Side-chain replacements in an antibody Fv modelled against a MuDR transposase N-terminal domain

The target, from a transposase MuDR N-terminal domain-containing protein, is: MSSKLIFDFYYGEGNVRCGQNGVDLSEFKCMARGIARAAERSFEAVCNWLIRGFRIDPQTHGLTINAMVSREPIGYFWELMPIDCTDIWRRYVEMACERCWPLAILVHVYEKGNT

The starting Fv is: VH: QVQLQHSGGGLEQPGGSLRISCAASGFTFSSYLASWVRQAPGKGLQWVSTISTTDGTSHYADSVRGRFTVSRDTSKNMVYLQMNSLRVEDTALYYCVKIYSQEFFWGQGTLVTVSS VL: DIQMTQSPATLSVSPGETVTLSCRASQSVGNILAWYRHKAGQAPMILVSGASDLHSGAPARFSGSGYGTEFTLTITSLQSEDFAVYYCLQFLYGRWTFGQGTKVEVK

This is the structural model for those sequences.
């Protein structure tokens, strides 16, 4: 069994659109990347991995991630769910695997100290 | 290596019933998505039904809704398709597909023939 | 429901050639599209998911592209095992819709 899951990370400039089937991320740039043993990783580890991949200076910038999820196990309508801790990250990965969801994550980079 | 084993199938008359099932060896996930997909003679693949083994939520293709019921037995890691009110057009090779993550595990299929 | 239309229906080619198969969805499926290869008597084999993400068991000669409604699968340097039927499918919402298939056969 392969332990690497391929995620589509959406980033950059764009608007989250709401269409017939909920969230539409087509305005964003997309980067496909594998995360080995994704369900075993802590949220901090995932964030650090993204910080390195997006070349973010953690002294001046942070990031947030939102995953594309559906309220129904066999989803018709997609929403964004914030991922902000290890328990939520691991539940998301497991749920998406069980339900054959796209592994789509919106990455938002922000300046620290703003507001 | 994951191996899916089908059972059931065979010959039935229009209006009759059959139950087919799907088990796996080497498949270690207890919660997953399972689909039935069929191929009629000379035709392409056609989706039949899907069930989440986590909570039993299921969906059906229009052509089988009301006649077929997909179910699971989580203690035995089994998925079933109960086929009632069979029609000649239900004749096909039926595949079970177990899905976890981006991994799809197909069986070899079991033949269902409906003829008078 | 979403309709998937593949073209061409049949493609007659020789080993070593590069081929491109097309798939069109009746409404946007984003990137939630997969390509399968199916040979008679064998389980279907996933090649590409996420429209362009090569599956870990799939040969490197396969590549996919597209977003929304228009998708392609390219096979470079076609091998003998590649003579088979190829399907695109969307699996948005857990409700699979298959294209009708493209048969790739030896010339």
């Amino acid at each position: 069994m392969s332990s690497k899951l391929i995620f589509d990370f959406y980033y950059g400039e764009g608007n989250v659109r709401c269409g017939q089937n909920g969230v539409d991320l087509s305005e964003f740039k997309c980067m496909a990347r594998g995360i080995a043993r994704a369900a075993e990783r802590s949220f901090e580890a995932v964030c650090n991995w993204l910080i390195r991949g997006f070349r973010i200076d953690p002294q001046t910038h942070g990031l947030t991630i939102n995953a594309m999820v559906s309220r129904e196990p066999i989803g018709y309508f997609w929403e964004l769910m914030p991922i902000d801790c290890t328990d939520i990250w691991r539940r998301y990965v497991e749920m998406a695997c069980e339900r054959c969801w796209p592994l789509a994550i919106l990455v938002h980079v922000y300046e620290k100290g703003n507001t | 290596q994951v191996q899916l084993q089908h059972s059931g199938g065979g010959l039935e008359q229009p209006g009759g019933s059959l139950r087919i099932s799907c088990a796996a060896s080497g498949f270690t996930f207890s919660s997953y998505l399972a689909s039935w997909v069929r191929q009629a003679p000379g035709k392409g693949l056609q989706w039949v039904s899907t069930i989440s083994t986590t909570d039993g939520t299921s969906h059906y293709a229009d052509s089988v809704r009301g006649r077929f019921t997909v179910s699971r037995d989580t203690s035995k890691n089994m998925v079933y398709l109960q086929m009632n009110s069979l029609r000649v057009e239900d004749t096909a090779l039926y595949y079970c597909v177990k899905i976890y993550s981006q991994e799809f595990f197909w069986g070899q299929g079991t033949l269902v023939t409906v003829s008078s | 429901d979403i309709q998937m239309t593949q073209s061409p229906a049949t493609l007659s080619v020789s080993p070593g050639e590069t081929v491109t198969l097309s798939c069109r969805a009746s409404q946007s499926v984003g990137n939630i599209l997969a390509w399968y290869r199916h040979k008679a008597g064998q389980a279907p084999m996933i090649l590409v998911s996420g429209a362009s993400d090569l599956h870990s068991g799939a040969p490197a000669r396969f590549s996919g592209s597209g977003y929304g409604t228009e998708f392609t699968l390219t096979i470079t340097s076609l091998q003998s095992e590649d003579f088979a039927v190829y399907y695109c499918l969307q699996f948005l919402y857990g409700r699979w819709t298959f294209g009708q298939g493209t048969k790739v056969e030896v010339k």

The site comprises target helix residues E94 and A96 to R99, strand residues L5 to D8 and A32, and loop residues M1, S3, P73 to G75, W78 and C100 to P102. Numbering is sequential along each chain and follows no antibody scheme. All structures and binding effects here are computed, and none is measured. Each candidate is made from, and compared with, the best design so far, called the template.

The first candidate carries VL Y93→R in CDR-L3. The starting Fv cannot be placed reliably on the target, so the tyrosine has no assignable partners. Predicted affinity declines from the template. The candidate's placement is also uncertain, leaving no contacts to explain the result, and the tyrosine stays.

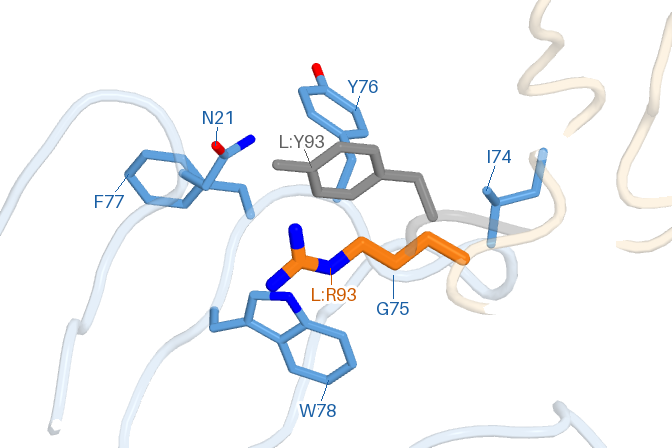
VL Y93→R is shown with the old side chain in gray, the new one in orange and target residues, including I74 to W78, in blue. These views use one predicted model apiece and draw its polar contacts as dashes; the description keeps to bonds found in a majority of the models.

VH D55→R reverses a charge in CDR-H2, again at a residue with no established partners. The computed verdict is a loss. The binding mode remains unresolved, so no particular interaction can be blamed, and the aspartate is retained.

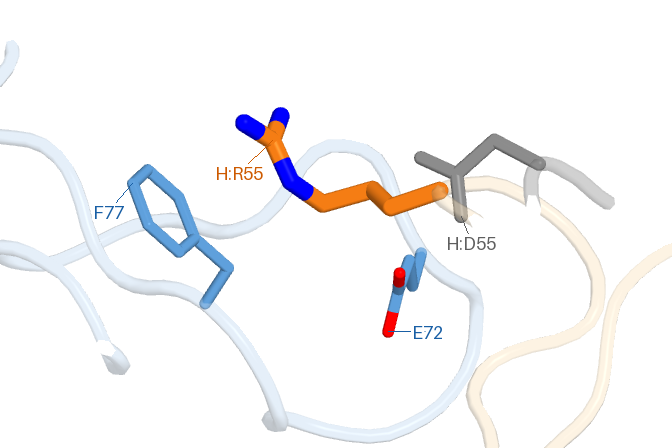
VH D55→R is shown near target E72 and F77, with the old binder laid onto the new pose.

VL S56→K puts a long cationic side chain in CDR-L2, where the serine's contacts are likewise unknown. This variant is expected to bind about as well as the template. It also lacks a dependable placement and is not adopted.

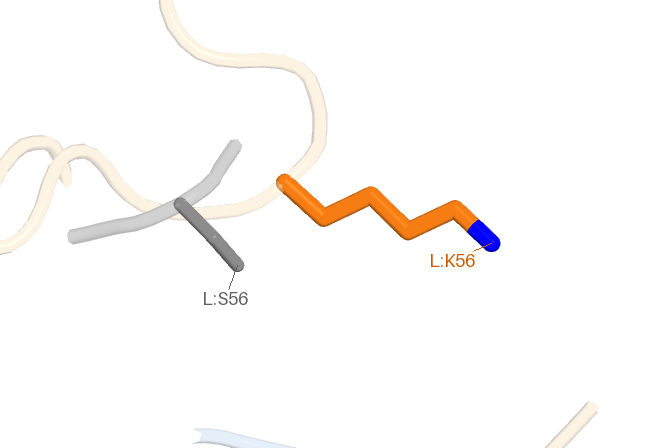
VL S56→K is shown with the old binder laid onto the new pose and no target residue close enough to draw.

VL I32→F exchanges a branched CDR-L1 side chain, with no defined contacts, for an aromatic ring. In the prediction, this helps binding greatly. The Fv now settles into a credible pose, with the phenylalanine against target C100, W101 and P102. A broad, flat ring probably covers this nonpolar loop better than isoleucine can. The candidate becomes the template.

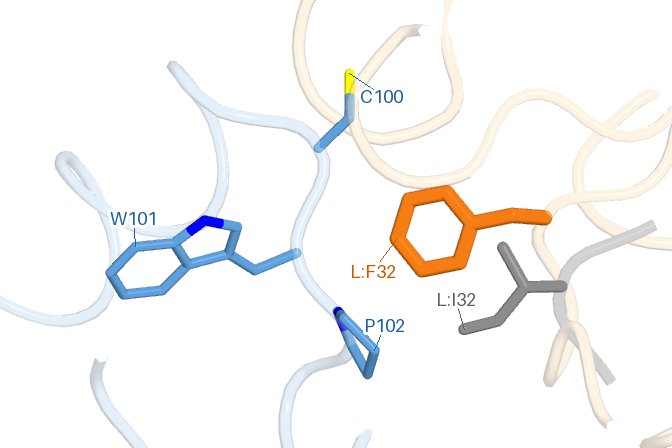
VL I32→F is shown beside target C100, W101 and P102, with the old binder laid onto the new pose.

VH S101→N alters a CDR-H3 serine that rests against target C97 and forms a backbone-to-backbone hydrogen bond with it. By the model's reckoning, the variant is a weaker binder than the template. Asparagine keeps both interactions and VL F91 gains contact with target C100, but VH T54 loses its hydrogen bond to target E98. The larger side chain may shift the Fv against the helix. It is not kept.

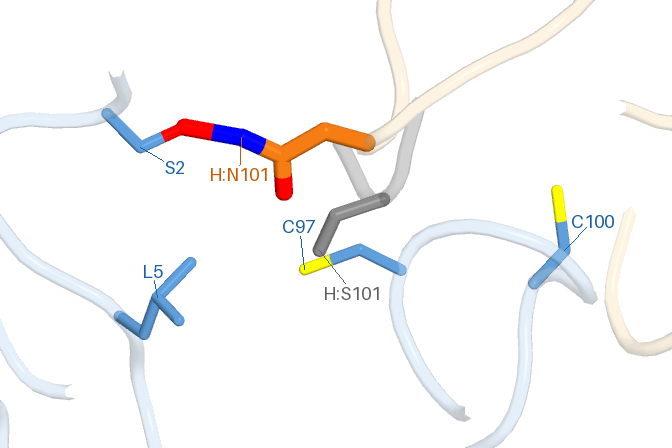
VH S101→N is shown with target S2, L5, C97 and C100.

VH S101→V tests a branched, nonpolar group in place of the same serine, the partner of target C97. This candidate is predicted to underperform the template. Valine only grazes target S3, L5 and C97, and the backbone hydrogen bond disappears, although VL F91 again reaches target C100. Both replacements suggest that a small residue fits best here, and serine stays.

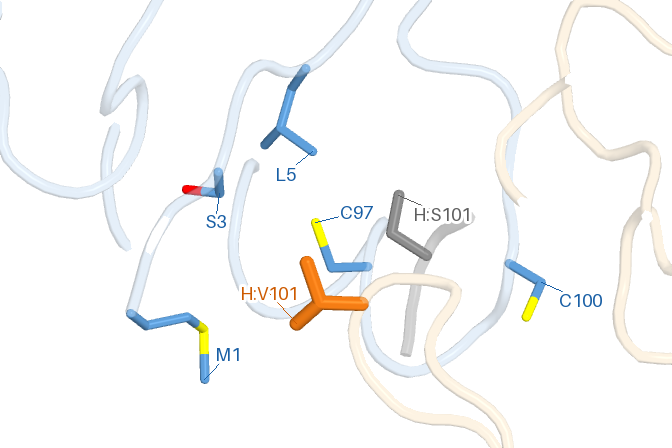
VH S101→V is shown with target M1, S3, L5, C97 and C100.

VL R95→I removes a charge from a CDR-L3 residue lying against target I74. Predicted affinity improves over the template. Isoleucine preserves that contact, while VH E103 now meets target M1 and VL Y93 meets target G75. A compact hydrocarbon is plausibly a better neighbour for target I74 than a flexible, charged arginine. The replacement is carried forward.

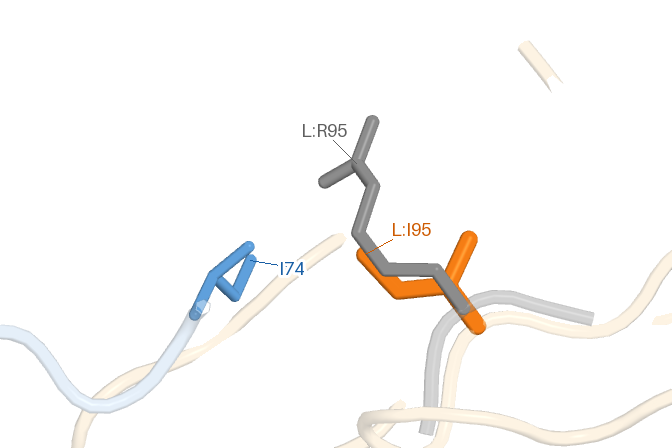
VL R95→I is shown beside target I74.

VL F32→Y adds a hydroxyl to the ring that, in the current template, contacts target C100 and W101. The computed verdict is a large gain. Tyrosine retains both contacts and adds a hydrogen bond to the backbone of target W101, which likely fixes the ring in place. This apparently outweighs the loss of the VH I99 contact with target C100, the VL N31 contact with target I6 and a hydrogen bond from VH Q102 to the target I6 backbone. This candidate is the new template.

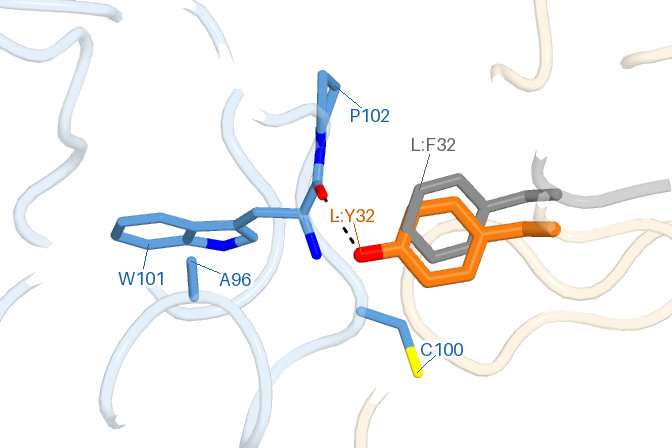
VL F32→Y is shown with target A96, C100, W101 and P102.

VH I99→V shortens a CDR-H3 side chain that only brushes target C100. The variant is expected to bind much more weakly than the template. Valine actually makes fuller contact with target C100, but the hydrogen bond between VH T54 and target E98 is lost. Isoleucine may support the shape of the binding loops, though the contacts do not account for so large an effect. Valine is rejected.

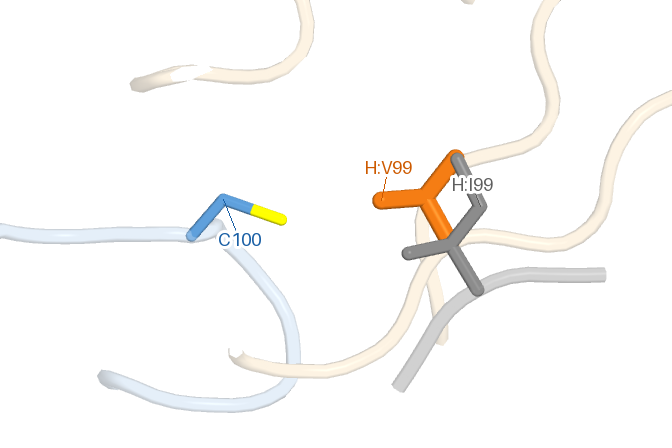
VH I99→V is shown beside target C100.

VL Y93→G removes a side chain now seen to lie against target I74, W78, W101 and P102, at a position whose backbone hydrogen-bonds to that of target C100. The modelling suggests that this hurts binding. Glycine keeps the backbone bond and adds another to target G75, but the ring's contacts vanish. VH T54 also loses target E98, and VL I95 loses target I74. New contacts from VH T50, VH I99 and VL I2 seem unable to replace the nonpolar surface the ring covered, so tyrosine remains.

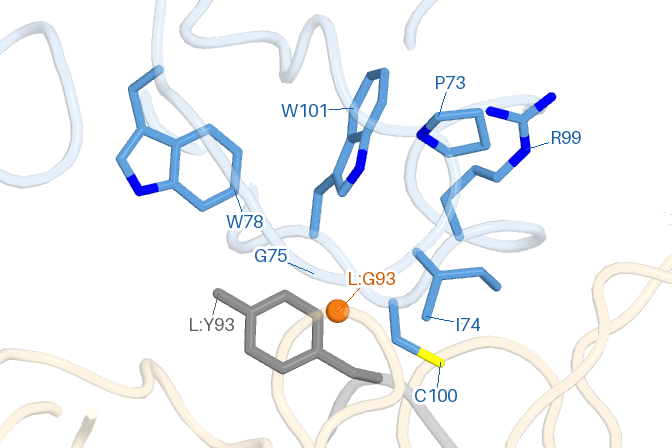
VL Y93→G is shown with target P73 to G75, W78 and R99 to W101.

VH L33→D places an acid in CDR-H1, where leucine sits against target R99 and C100. By the model's estimate, the variant is a far weaker binder. Aspartate forms a salt bridge with target R99 but also lies near the like charge of target E98. VH T54 switches its hydrogen bond from target E98 to R99, and VH S31 and T57 lose their respective contacts with target E98 and P73. Despite new interactions from VH Y32 and I99, repulsion and lost nonpolar packing probably dominate. Leucine is retained.

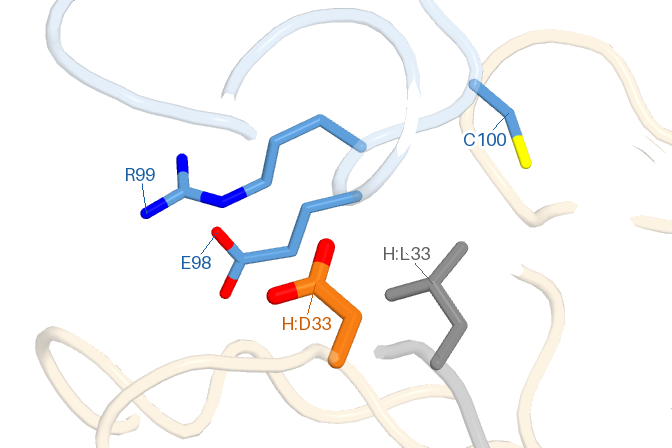
VH L33→D is shown with target E98, R99 and C100.

VH Y100→K replaces a CDR-H3 ring that lies along target C97 and E98. The candidate falls short of the template in predicted binding. Lysine gives up those contacts for a salt bridge with target E94, and VL N31 regains target I6. An ion pair on a helix surface competes with water and may be worth less than the ring's packing. The template is unchanged.

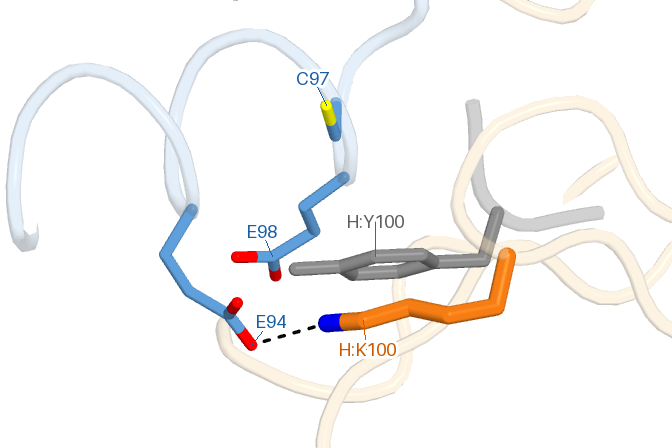
VH Y100→K is shown with target E94, C97 and E98.

VL Y93→A leaves a methyl group in place of the ring that spans target I74, W78, W101 and P102. Computed affinity declines from the template. Alanine forms backbone hydrogen bonds with target G75 and C100 and touches target G75 and Y76. VH T50 and S52 close in on target I74, and VH I99 on target C100. Since arginine and glycine also fare worse, this position appears to favor a large, uncharged ring, and tyrosine stays.

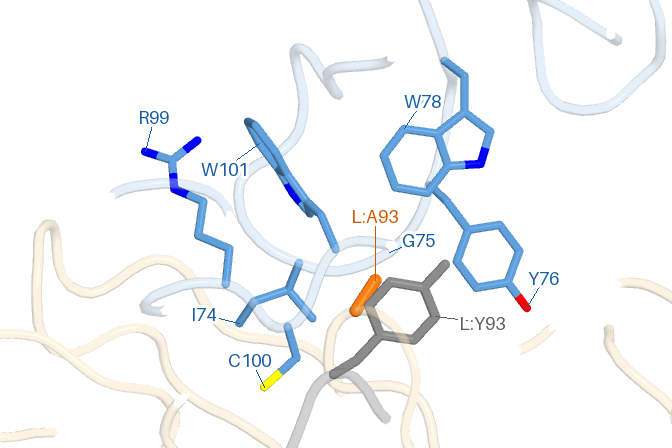
VL Y93→A is shown with target I74 to Y76, W78 and R99 to W101.

VL L92→F enlarges a CDR-L3 residue in contact with target P102. The predicted verdict is a heavy loss, and the Fv can no longer be positioned reliably. The rigid ring may crowd a space that fits leucine, but there are no trustworthy contacts to confirm this. The replacement is discarded.

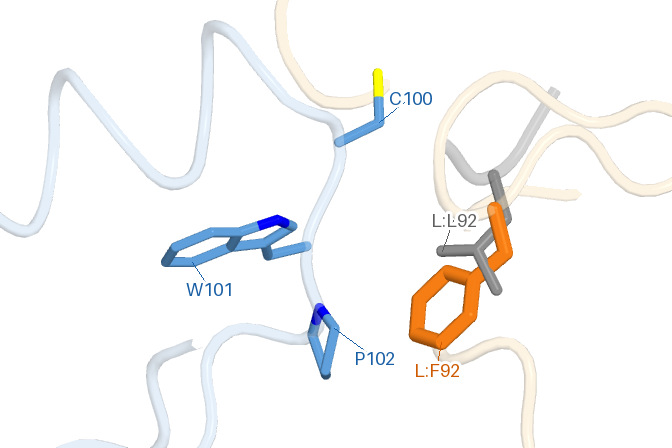
VL L92→F is shown with target C100, W101 and P102.

VL F91→I exchanges a CDR-L3 ring that rests on target C100 for a smaller, branched group. Binding is expected to be weaker than the template's. Isoleucine makes only marginal contact with the cysteine, although VL N31 recovers target I6. The ring's reach probably matters as well as its nonpolar character, and phenylalanine is kept.

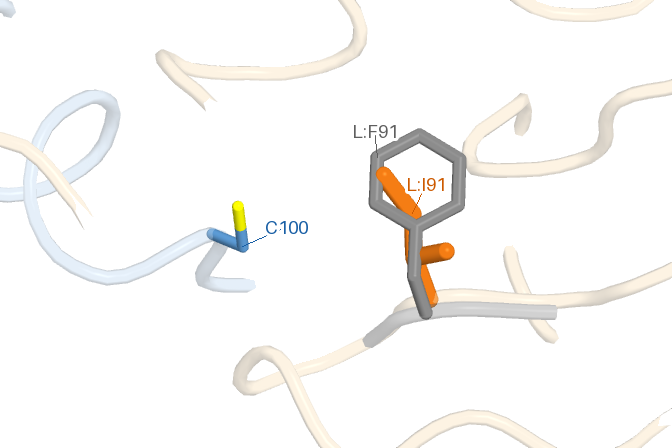
VL F91→I is shown beside target C100.

VH D55→E lengthens an acid that, in the present pose, just skims target P73. In the calculation, this hurts binding severely. Glutamate contacts target P73 more fully and forms a salt bridge with target R99, while VL N31 touches target I6. These gains do not explain the outcome. Arginine is also unfavorable here, so the short aspartate may help shape CDR-H2, and it remains.

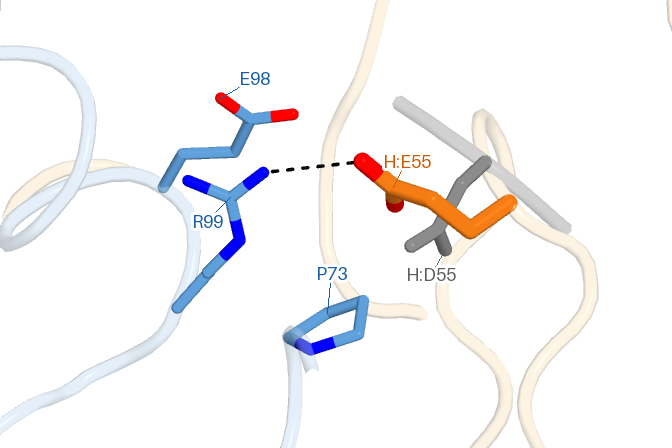
VH D55→E is shown with target P73, E98 and R99.

VH H59→F replaces a CDR-H2 histidine lying against target I74. By the model's reckoning, the variant binds about as well as the template. Phenylalanine makes the same contact, suggesting that either ring serves. Histidine is retained.

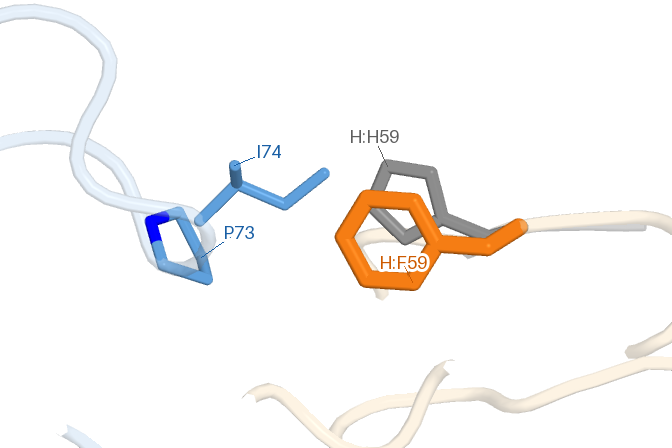
VH H59→F is shown with target P73 and I74.

The best design carries VL I32→Y, reached by way of phenylalanine, and VL R95→I. It has a confidently modelled interface and is predicted to bind far better than the starting Fv. Its sequence is: VH: QVQLQHSGGGLEQPGGSLRISCAASGFTFSSYLASWVRQAPGKGLQWVSTISTTDGTSHYADSVRGRFTVSRDTSKNMVYLQMNSLRVEDTALYYCVKIYSQEFFWGQGTLVTVSS VL: DIQMTQSPATLSVSPGETVTLSCRASQSVGNYLAWYRHKAGQAPMILVSGASDLHSGAPARFSGSGYGTEFTLTITSLQSEDFAVYYCLQFLYGIWTFGQGTKVEVK

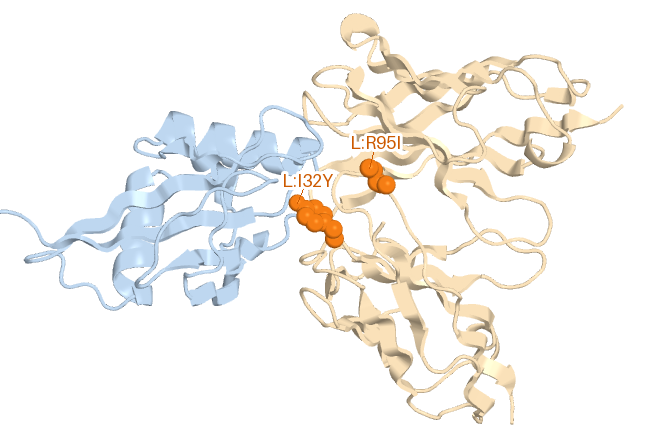
The final complex is shown with the target in pale blue, the binder in pale orange and side chains that differ from the start as orange spheres.

The predictions favor aromatic and aliphatic cover of the target's C100 to P102 loop and neighbouring I74. The largest gains come at VL 32, where tyrosine combines ring packing with a hydrogen bond to the target W101 backbone. In CDR-L3, the preferred side chains are phenylalanine at VL 91 for target C100, leucine at VL 92 for target P102, tyrosine at VL 93 to span target I74, W78, W101 and P102, and isoleucine at VL 95 for target I74. Histidine or phenylalanine at VH 59 also suits target I74.

Along the target helix, the predictions favor leucine at VH 33, tyrosine at VH 100 and a small serine at VH 101, with VH I99 and D55 left intact. The final model also includes the VH T54 hydrogen bond to target E98, VH S31 and T57 against target E98 and P73 respectively, and framework VL Y67 against target I6, D8 and A32, with a hydrogen bond to D8; none of these binder positions is varied. Changes to avoid are shrinking the contact rings, enlarging VL 92 or VH 101, and pursuing charge pairs with target E94 or R99, since every replacement that forms such a salt bridge lowers predicted binding.